# Minibinder swaps against an Elstera DUF2794 protein

The target is a DUF2794 domain-containing protein from Elstera.

Target sequence: MTGLIHLSDFRPNRHRVTFNRAELQEILNLYSRRVSRGEWRDYAIDMGNGVAMFSIFRSSFELPLYSIVKRASGRQTDYVLMSGRQKLRQERSLAELLAYLDARALSLVK

Starting binder: MKVYVRYDGEHKEEIKKFLEKNGYSVEINDNGEIVIDMPSDNVEAWILSLDNGWIALFIYDKKEGRAKIFLISKEYLKQ

Backbone model:
């Protein structure tokens, strides 16, 4: 018995935001590349209710190093990059957000 | 309950071994599907092939709206 509250109990399923397979492909291509180079640690990924979130952790830390958030904004979808509690970038294109993250993460490694 | 994963790629036995090491009961059926025995019927699973030869295996709980994602390296797959 889960005890968890489901979105369908409060609202119609149409309000649920998730990453689709193409989006997960794009995110995971970047993530796996960084993990294979030893730059990021593999860690559990969470897609939370109401807001799709992909969190990247450095092993042993409680706070994510980065989070990629997909959210509905009225009739449109946007994507937000978080570092800790700070919003770093917001784009309507996941590809543009990931390009920014890729460039920023490379810079910060040094 | 049985969760069926279609995967057209190679290395199904290595994927099965990976999942077994992670606590899942897994078989490969006559249709070439990877079959995972789950305690619940709210689970879906699928595989994404990644550009670097790695794969991502998703185990998604529809009721909780949460996914566990396993990254399996190409080195592991080619052992």
């Amino acid at each position: 018995m889960t005890g968890l509250i489901h979105l369908s109990d409060f609202r119609p399923n149409r309000h649920r935001v998730t990453f689709n397979r193409a989006e997960l492909q794009e995110i995971l291509n970047l993530y796996s590349r960084r993990v294979s180079r030893g730059e990021w640690r593999d860690y559990a990924i969470d897609m939370g209710n109401g807001v799709a979130m992909f969190s990247i952790f450095r092993s042993s830390f409680e706070l994510p190093l980065y989070s990629i958030v997909k959210r509905a904004s009225g009739r449109q979808t946007d994507y937000v990059l978080m570092s800790g509690r700070q919003k770093l970038r917001q784009e309507r294109s996941l590809a543009e957000l990931l390009a920014y993250l890729d460039a920023r993460a490379l810079s910060l490694v040094k | 309950m049985k969760v069926y994963v279609r995967y057209d790629g190679e290395h199904k036995e290595e994927i099965k071994k990976f999942l077994e090491k992670n606590g899942y009961s897994v078989e490969i059926n006559d249709n070439g599907e990877i079959v995972i025995d789950m305690p619940s019927d709210n689970v879906e699973a699928w595989i994404l092939s990644l550009d670097n030869g790695w794969i991502a295996l998703f185990i998604y709980d529809k009721k909780e709206g949460r996914a566990k994602i396993f990254l399996i390296s190409k080195e592991y797959l080619k052992q």

Every structure and binding outcome described here was computed, and none was measured.

## Step 1: N52D

N52D made predicted binding far weaker than in the starting design, which stayed the reference. The binder's loop residue Asn52 had hydrogen-bonded to the target's Ser32; with aspartate, no reliable complex could be modelled. Aspartate has a similar shape but adds a charge and lacks the amide's hydrogen-bond donor, and either difference might have mattered.

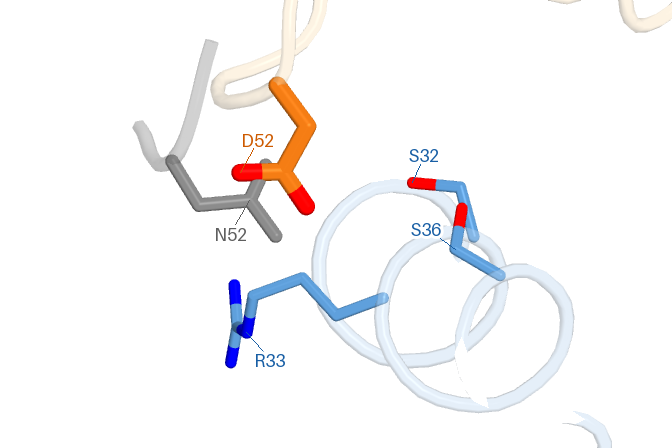
N52D beside the target's Ser32, Arg33 and Ser36, with the old side chain gray, the new one orange and target residues blue. In every panel, a dashed line is a polar contact in that particular model; the text counts only contacts that most of the models share.

## Step 2: L48I + E64L

L48I + E64L ranked lower and was set aside. Leu48, on the binder's fourth strand, had rested against the target's Leu24, whereas isoleucine met Arg21 and Gln25 as the binder repositioned. Binder loop position 64 had no consistent target contact with either residue. Losing a hydrophobic pairing may have hurt, but the swaps were not separated.

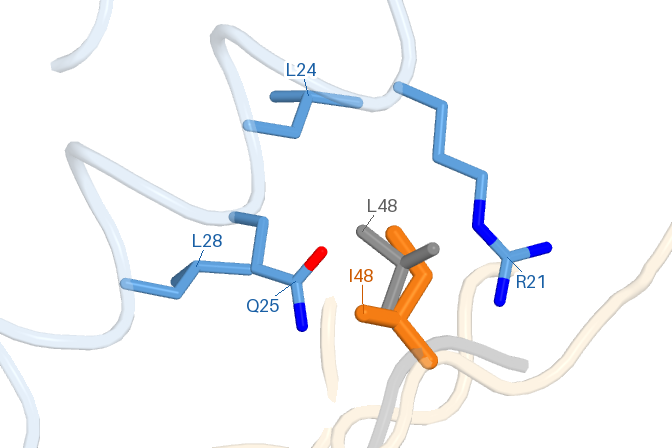
L48I with the target's Arg21, Leu24, Gln25 and Leu28.

## Step 3: S49K

S49K gave a better predicted binder and became the reference. Position 49, also on the fourth strand, kept its backbone hydrogen bond to the target's Gln25. The binder settled differently: its Trp46 reached the target's Leu24, Tyr60 reached Thr18, and Ile69 replaced Phe58 against Leu28. Lysine made no new contact itself, so its benefit was probably indirect.

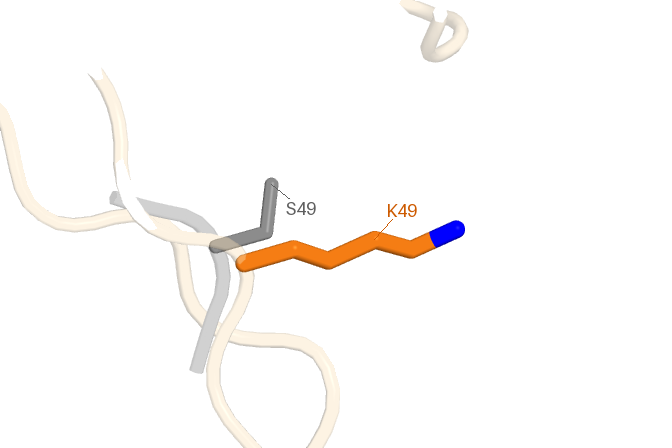
S49K, with no target residue near enough to draw.

## Step 4: N52D

N52D, now alongside Lys49, again ranked far lower and was discarded. The bond from the binder's Asn52 to the target's Ser32 gave way to a complex too uncertain to interpret. The repeat suggested that this site preferred a neutral amide to an acid.

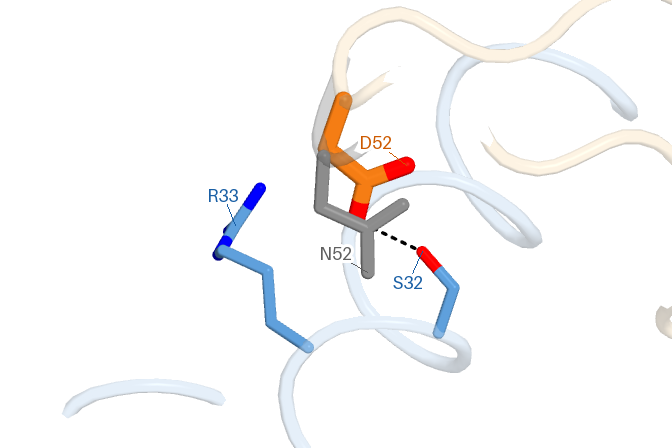
N52D near the target's Ser32 and Arg33.

## Step 5: K49H

With K49H, predicted affinity was much lower, and Lys49 was retained. The backbone bond to the target's Gln25 survived, but the binder moved, separating its Trp46 and Leu48 from the target's Leu24 and its Phe58 from Met47. The residue's own contacts did not explain why histidine had this effect.

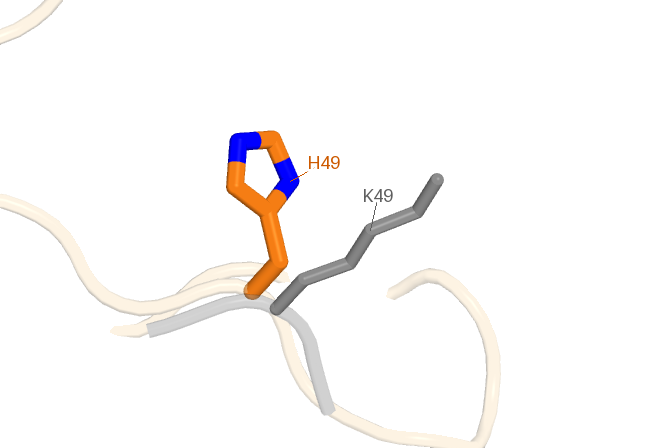
K49H, with no target residue within drawing range.

## Step 6: L50T + W54Y

L50T + W54Y was predicted to bind far more weakly and was dropped. On the binder's fourth strand, Leu50 had covered the target's Leu28; the smaller, more polar threonine touched Leu28 and Ser32. On the fifth strand, Trp54 had spanned the target's Ser32, Val35 and Ser36, but tyrosine missed Val35. The binder's Asn52 gained a bond to the Ser32 backbone, while Asp51 lost its side-chain bond to Asn29. This step alone could not apportion the loss.

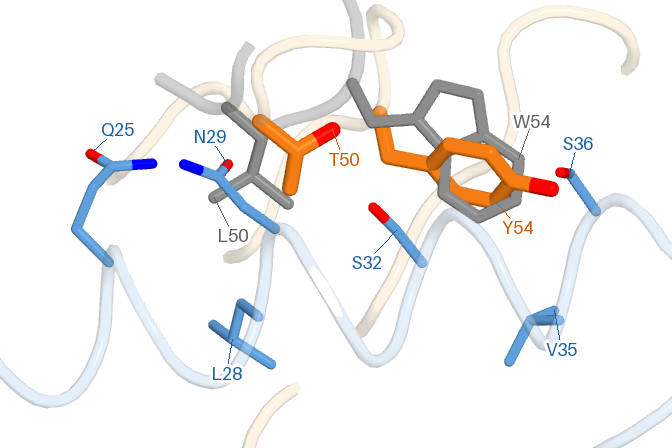
L50T + W54Y with the target's Gln25, Leu28, Asn29, Ser32, Val35 and Ser36.

## Step 7: L50H + W54N

L50H + W54N produced a much poorer predicted binder, leaving the reference unchanged. No dependable binding arrangement emerged. Both swaps put polar groups where hydrophobic side chains had covered the target's Leu28 and Val35, a plausible cause that could not be pinned on either one.

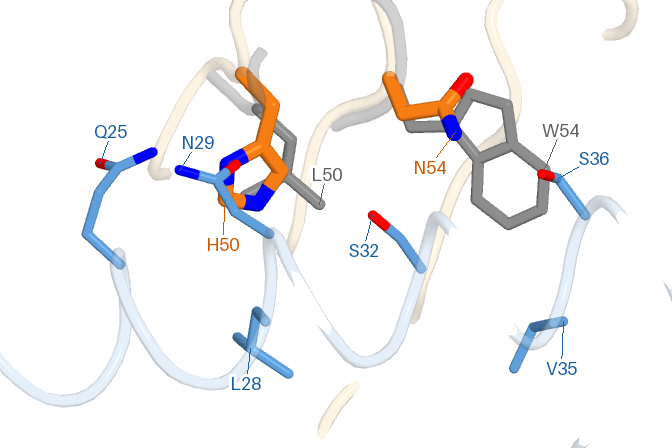
L50H + W54N laid onto the earlier design's pose, with the target's Gln25, Leu28, Asn29, Ser32, Val35 and Ser36.

## Step 8: D51T

D51T ranked lower and was not kept. The binder's loop residue Asp51 had hydrogen-bonded to the target's Asn29 through both backbone and side chain; threonine kept the backbone bond but lost the other. Although the binder's Asn52 engaged Ser32 more closely, its Trp46 left Leu24, and Phe58 and Tyr60 left Met47. A carboxylate apparently suited Asn29 better than a short hydroxyl side chain.

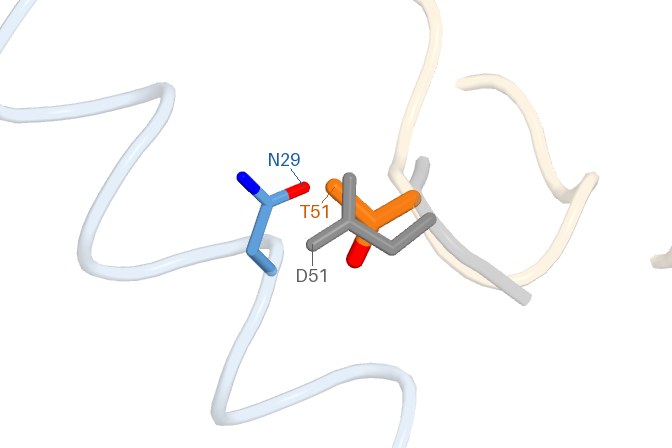
D51T beside the target's Asn29.

## Step 9: A67G

After A67G, predicted binding was far weaker, so alanine stayed. Ala67, on the binder's sixth strand, had sat against the target's strand residue Ile45, which glycine only grazed. The binder also shifted, and its Tyr60 lost the target's Thr18. Removing the methyl group probably left a gap and may have loosened the strand.

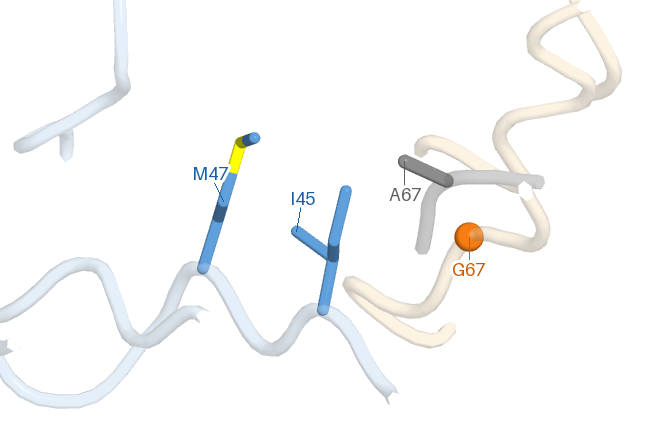
A67G with the target's Ile45 and Met47.

## Step 10: D51E

D51E was predicted to bind more tightly and was carried forward with Lys49. Glutamate preserved the contacts with the target's Asn29 and added a salt bridge to Arg33. Its extra methylene probably brought the charge within reach of that arginine. Elsewhere, the binder's Tyr60 gained a hydrogen bond to the backbone of the target's Met47.

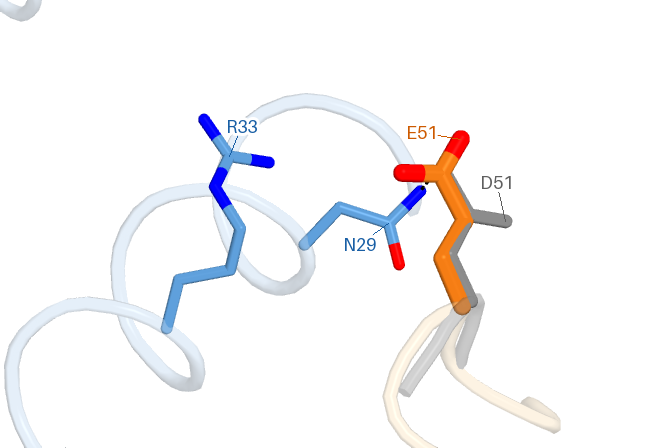
D51E with the target's Asn29 and Arg33.

## Step 11: L50D

L50D ranked far below the reference and was rejected. The binder's Leu50 had lain against the target's Leu28, and with aspartate the complex could not be placed with confidence. Burying a charge against leucine is costly, which would fit the earlier losses in pairs that made this position polar.

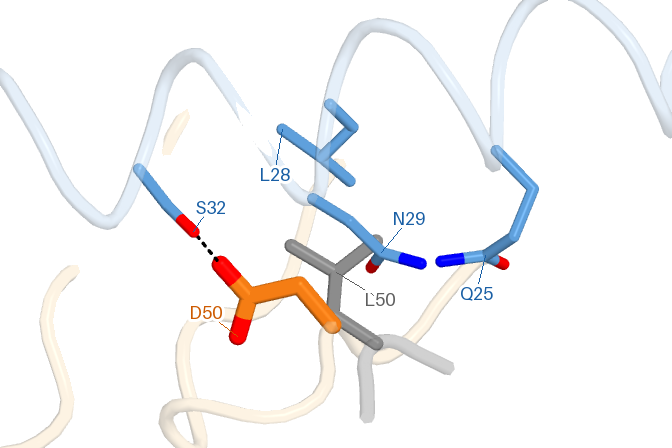
L50D among the target's Gln25, Leu28, Asn29 and Ser32.

## Step 12: L48V + W54Y

Predicted affinity for L48V + W54Y was much lower, and neither swap was adopted. The binder's Leu48 had by now been touching the target's Arg21, Leu24 and Gln25; valine reached only Gln25. Tyr54 again missed the target's Val35. The binder's Trp46 also lost Asn20, and its Ile47 and Lys49 lost their backbone bonds to Arg21 and Gln25. The fourth strand seemed to have loosened from the target helix, though neither swap was isolated here.

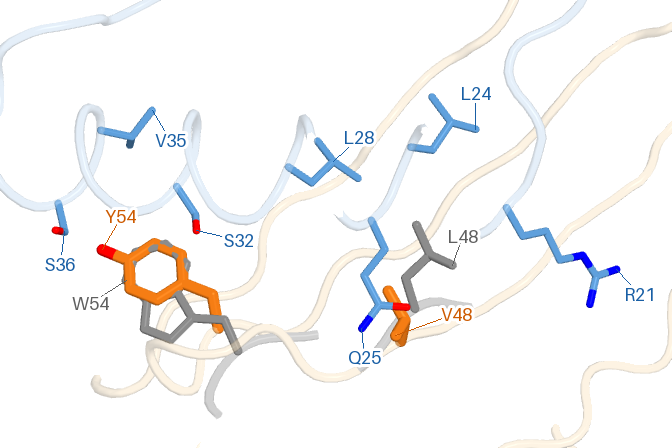
L48V + W54Y with the target's Arg21, Leu24, Gln25, Leu28, Ser32, Val35 and Ser36.

## Step 13: G65K

G65K was a far poorer predicted binder and went no further. Gly65, on the binder's sixth strand, had made a backbone-to-backbone hydrogen bond with the target's loop residue Gly48. Lysine instead formed a salt bridge to the target's Asp9, and the binder moved, pulling its Trp46 off Asn20 and Leu24 and its Leu48 off Arg21. The new charge pair apparently did not repay those losses.

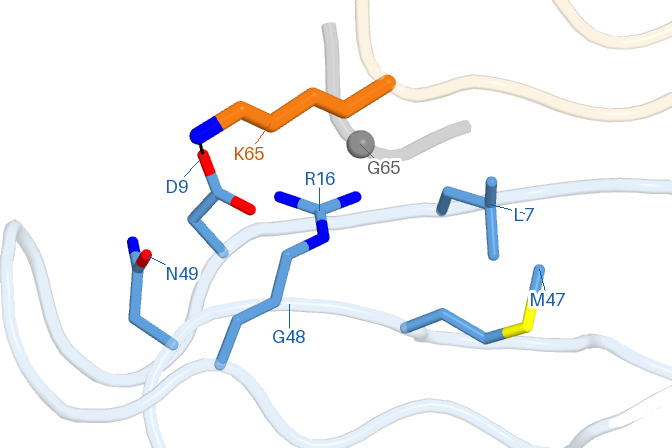
G65K with the target's Leu7, Asp9, Arg16, Met47, Gly48 and Asn49.

## Step 14: E64Q

E64Q left predicted binding essentially unchanged, and the reference kept glutamate. Both residues only brushed the target's Arg16, so this charge seemed to matter little. The binder's Tyr60 lost its bond to the target's Met47 backbone without evident cost.

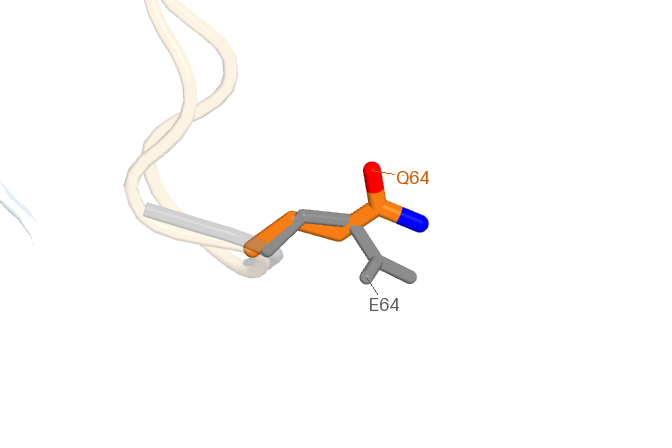
E64Q, with no target residue close enough to show.

## Step 15: I69V

I69V ranked much lower, so isoleucine remained. From the binder's sixth strand, Ile69 had contacted the target's Leu28, Tyr43 and Ile45, with a backbone bond to Tyr43. Valine kept all of this except Ile45. The binder also moved, and its Trp46, Leu48 and Tyr60 lost the target's Asn20, Arg21 and Thr18, respectively. As with A67G, removing a single carbon beside Ile45 appeared to unsettle the wider interface.

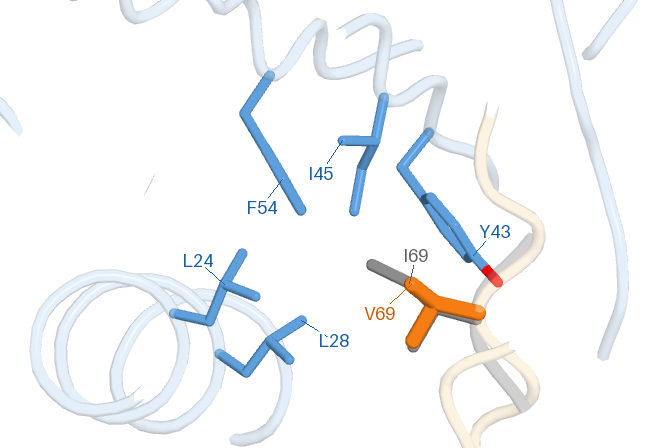
I69V with the target's Leu24, Leu28, Tyr43, Ile45 and Phe54.

## Step 16: L48F + G65N

With L48F + G65N, predicted binding was stronger, and both swaps joined the reference. The binder's Phe48 kept leucine's contacts with the target's Arg21, Leu24 and Gln25 and extended to Leu28. Asn65 replaced glycine's backbone bond with a side-chain bond to the backbone of the target's Gly48, leaned against that residue and also hydrogen-bonded to Arg16. The binder's Tyr60 lost its bond to Met47. Broader hydrophobic cover and the new polar bonds could each have contributed.

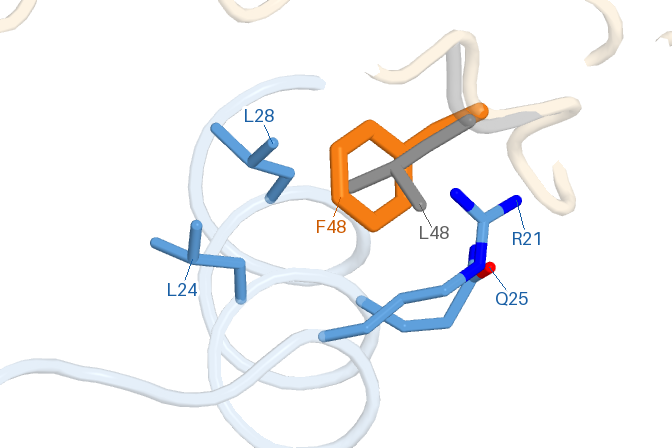
L48F with the target's Arg21, Leu24, Gln25 and Leu28.

## Step 17: W54Y

W54Y on its own ranked about level with the reference, which kept tryptophan. Tyrosine touched the target's Ser32 and Ser36 but not Val35, while the binder's Leu71 picked up Ser32 and Val35, possibly compensating. This suggested that L50T and L48V had driven the losses in steps 6 and 12, although those backgrounds differed.

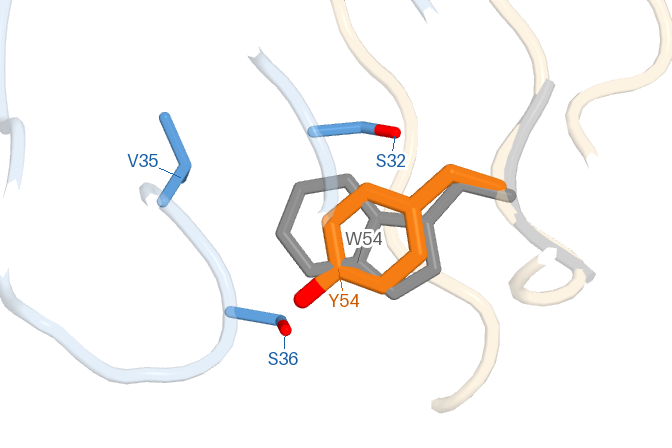
W54Y with the target's Ser32, Val35 and Ser36.

## The resulting design

The best design, from step 16, carried L48F + S49K + D51E + G65N. It ranked far higher than the starting binder, and its interface was predicted with confidence.

Final binder: MKVYVRYDGEHKEEIKKFLEKNGYSVEINDNGEIVIDMPSDNVEAWIFKLENGWIALFIYDKKENRAKIFLISKEYLKQ

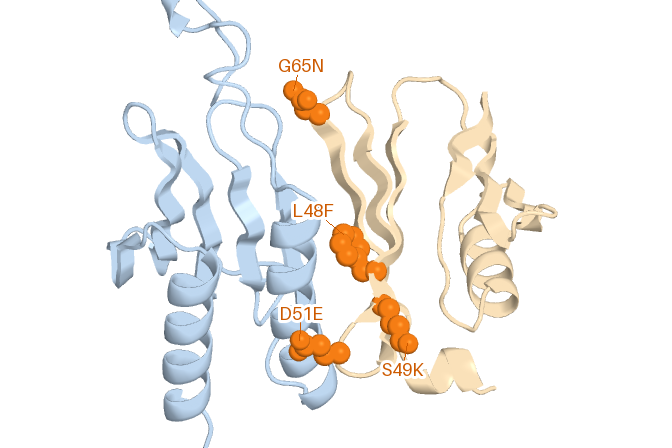
The whole final complex, with the target pale blue, the binder pale orange and side chains that differ from the start as orange spheres.

## What this target wants from a binder

The predictions favored hydrophobic cover along the target's helix and neighboring strand. The binder's Trp46, Phe48 and Phe58 met the target's Leu24, while Phe48, Leu50 and Ile69 met Leu28. Binder Ala67 lay against Ile45, Ile69 against Tyr43, Leu71 against Tyr31, and Phe58 and Tyr60 against Met47. Position 54 accepted tryptophan or tyrosine in the final background.

Around that core, the models favored glutamate at binder position 51 for the target's Asn29 and Arg33, and asparagine at 52 for Ser32. Asn65 suited the target's Arg16 and Gly48, though it was tested only with Phe48. Lysine was preferred at 49, for unclear reasons. Backbone bonds from binder positions 47, 49, 51 and 69 completed the interface.

The predictions argued against polar or charged residues at binder position 50, aspartate at 52, threonine at 51, histidine at 49, lysine at 65 and smaller side chains at 67 or 69. Beta-branched residues at 48 also fared poorly, though only in paired swaps.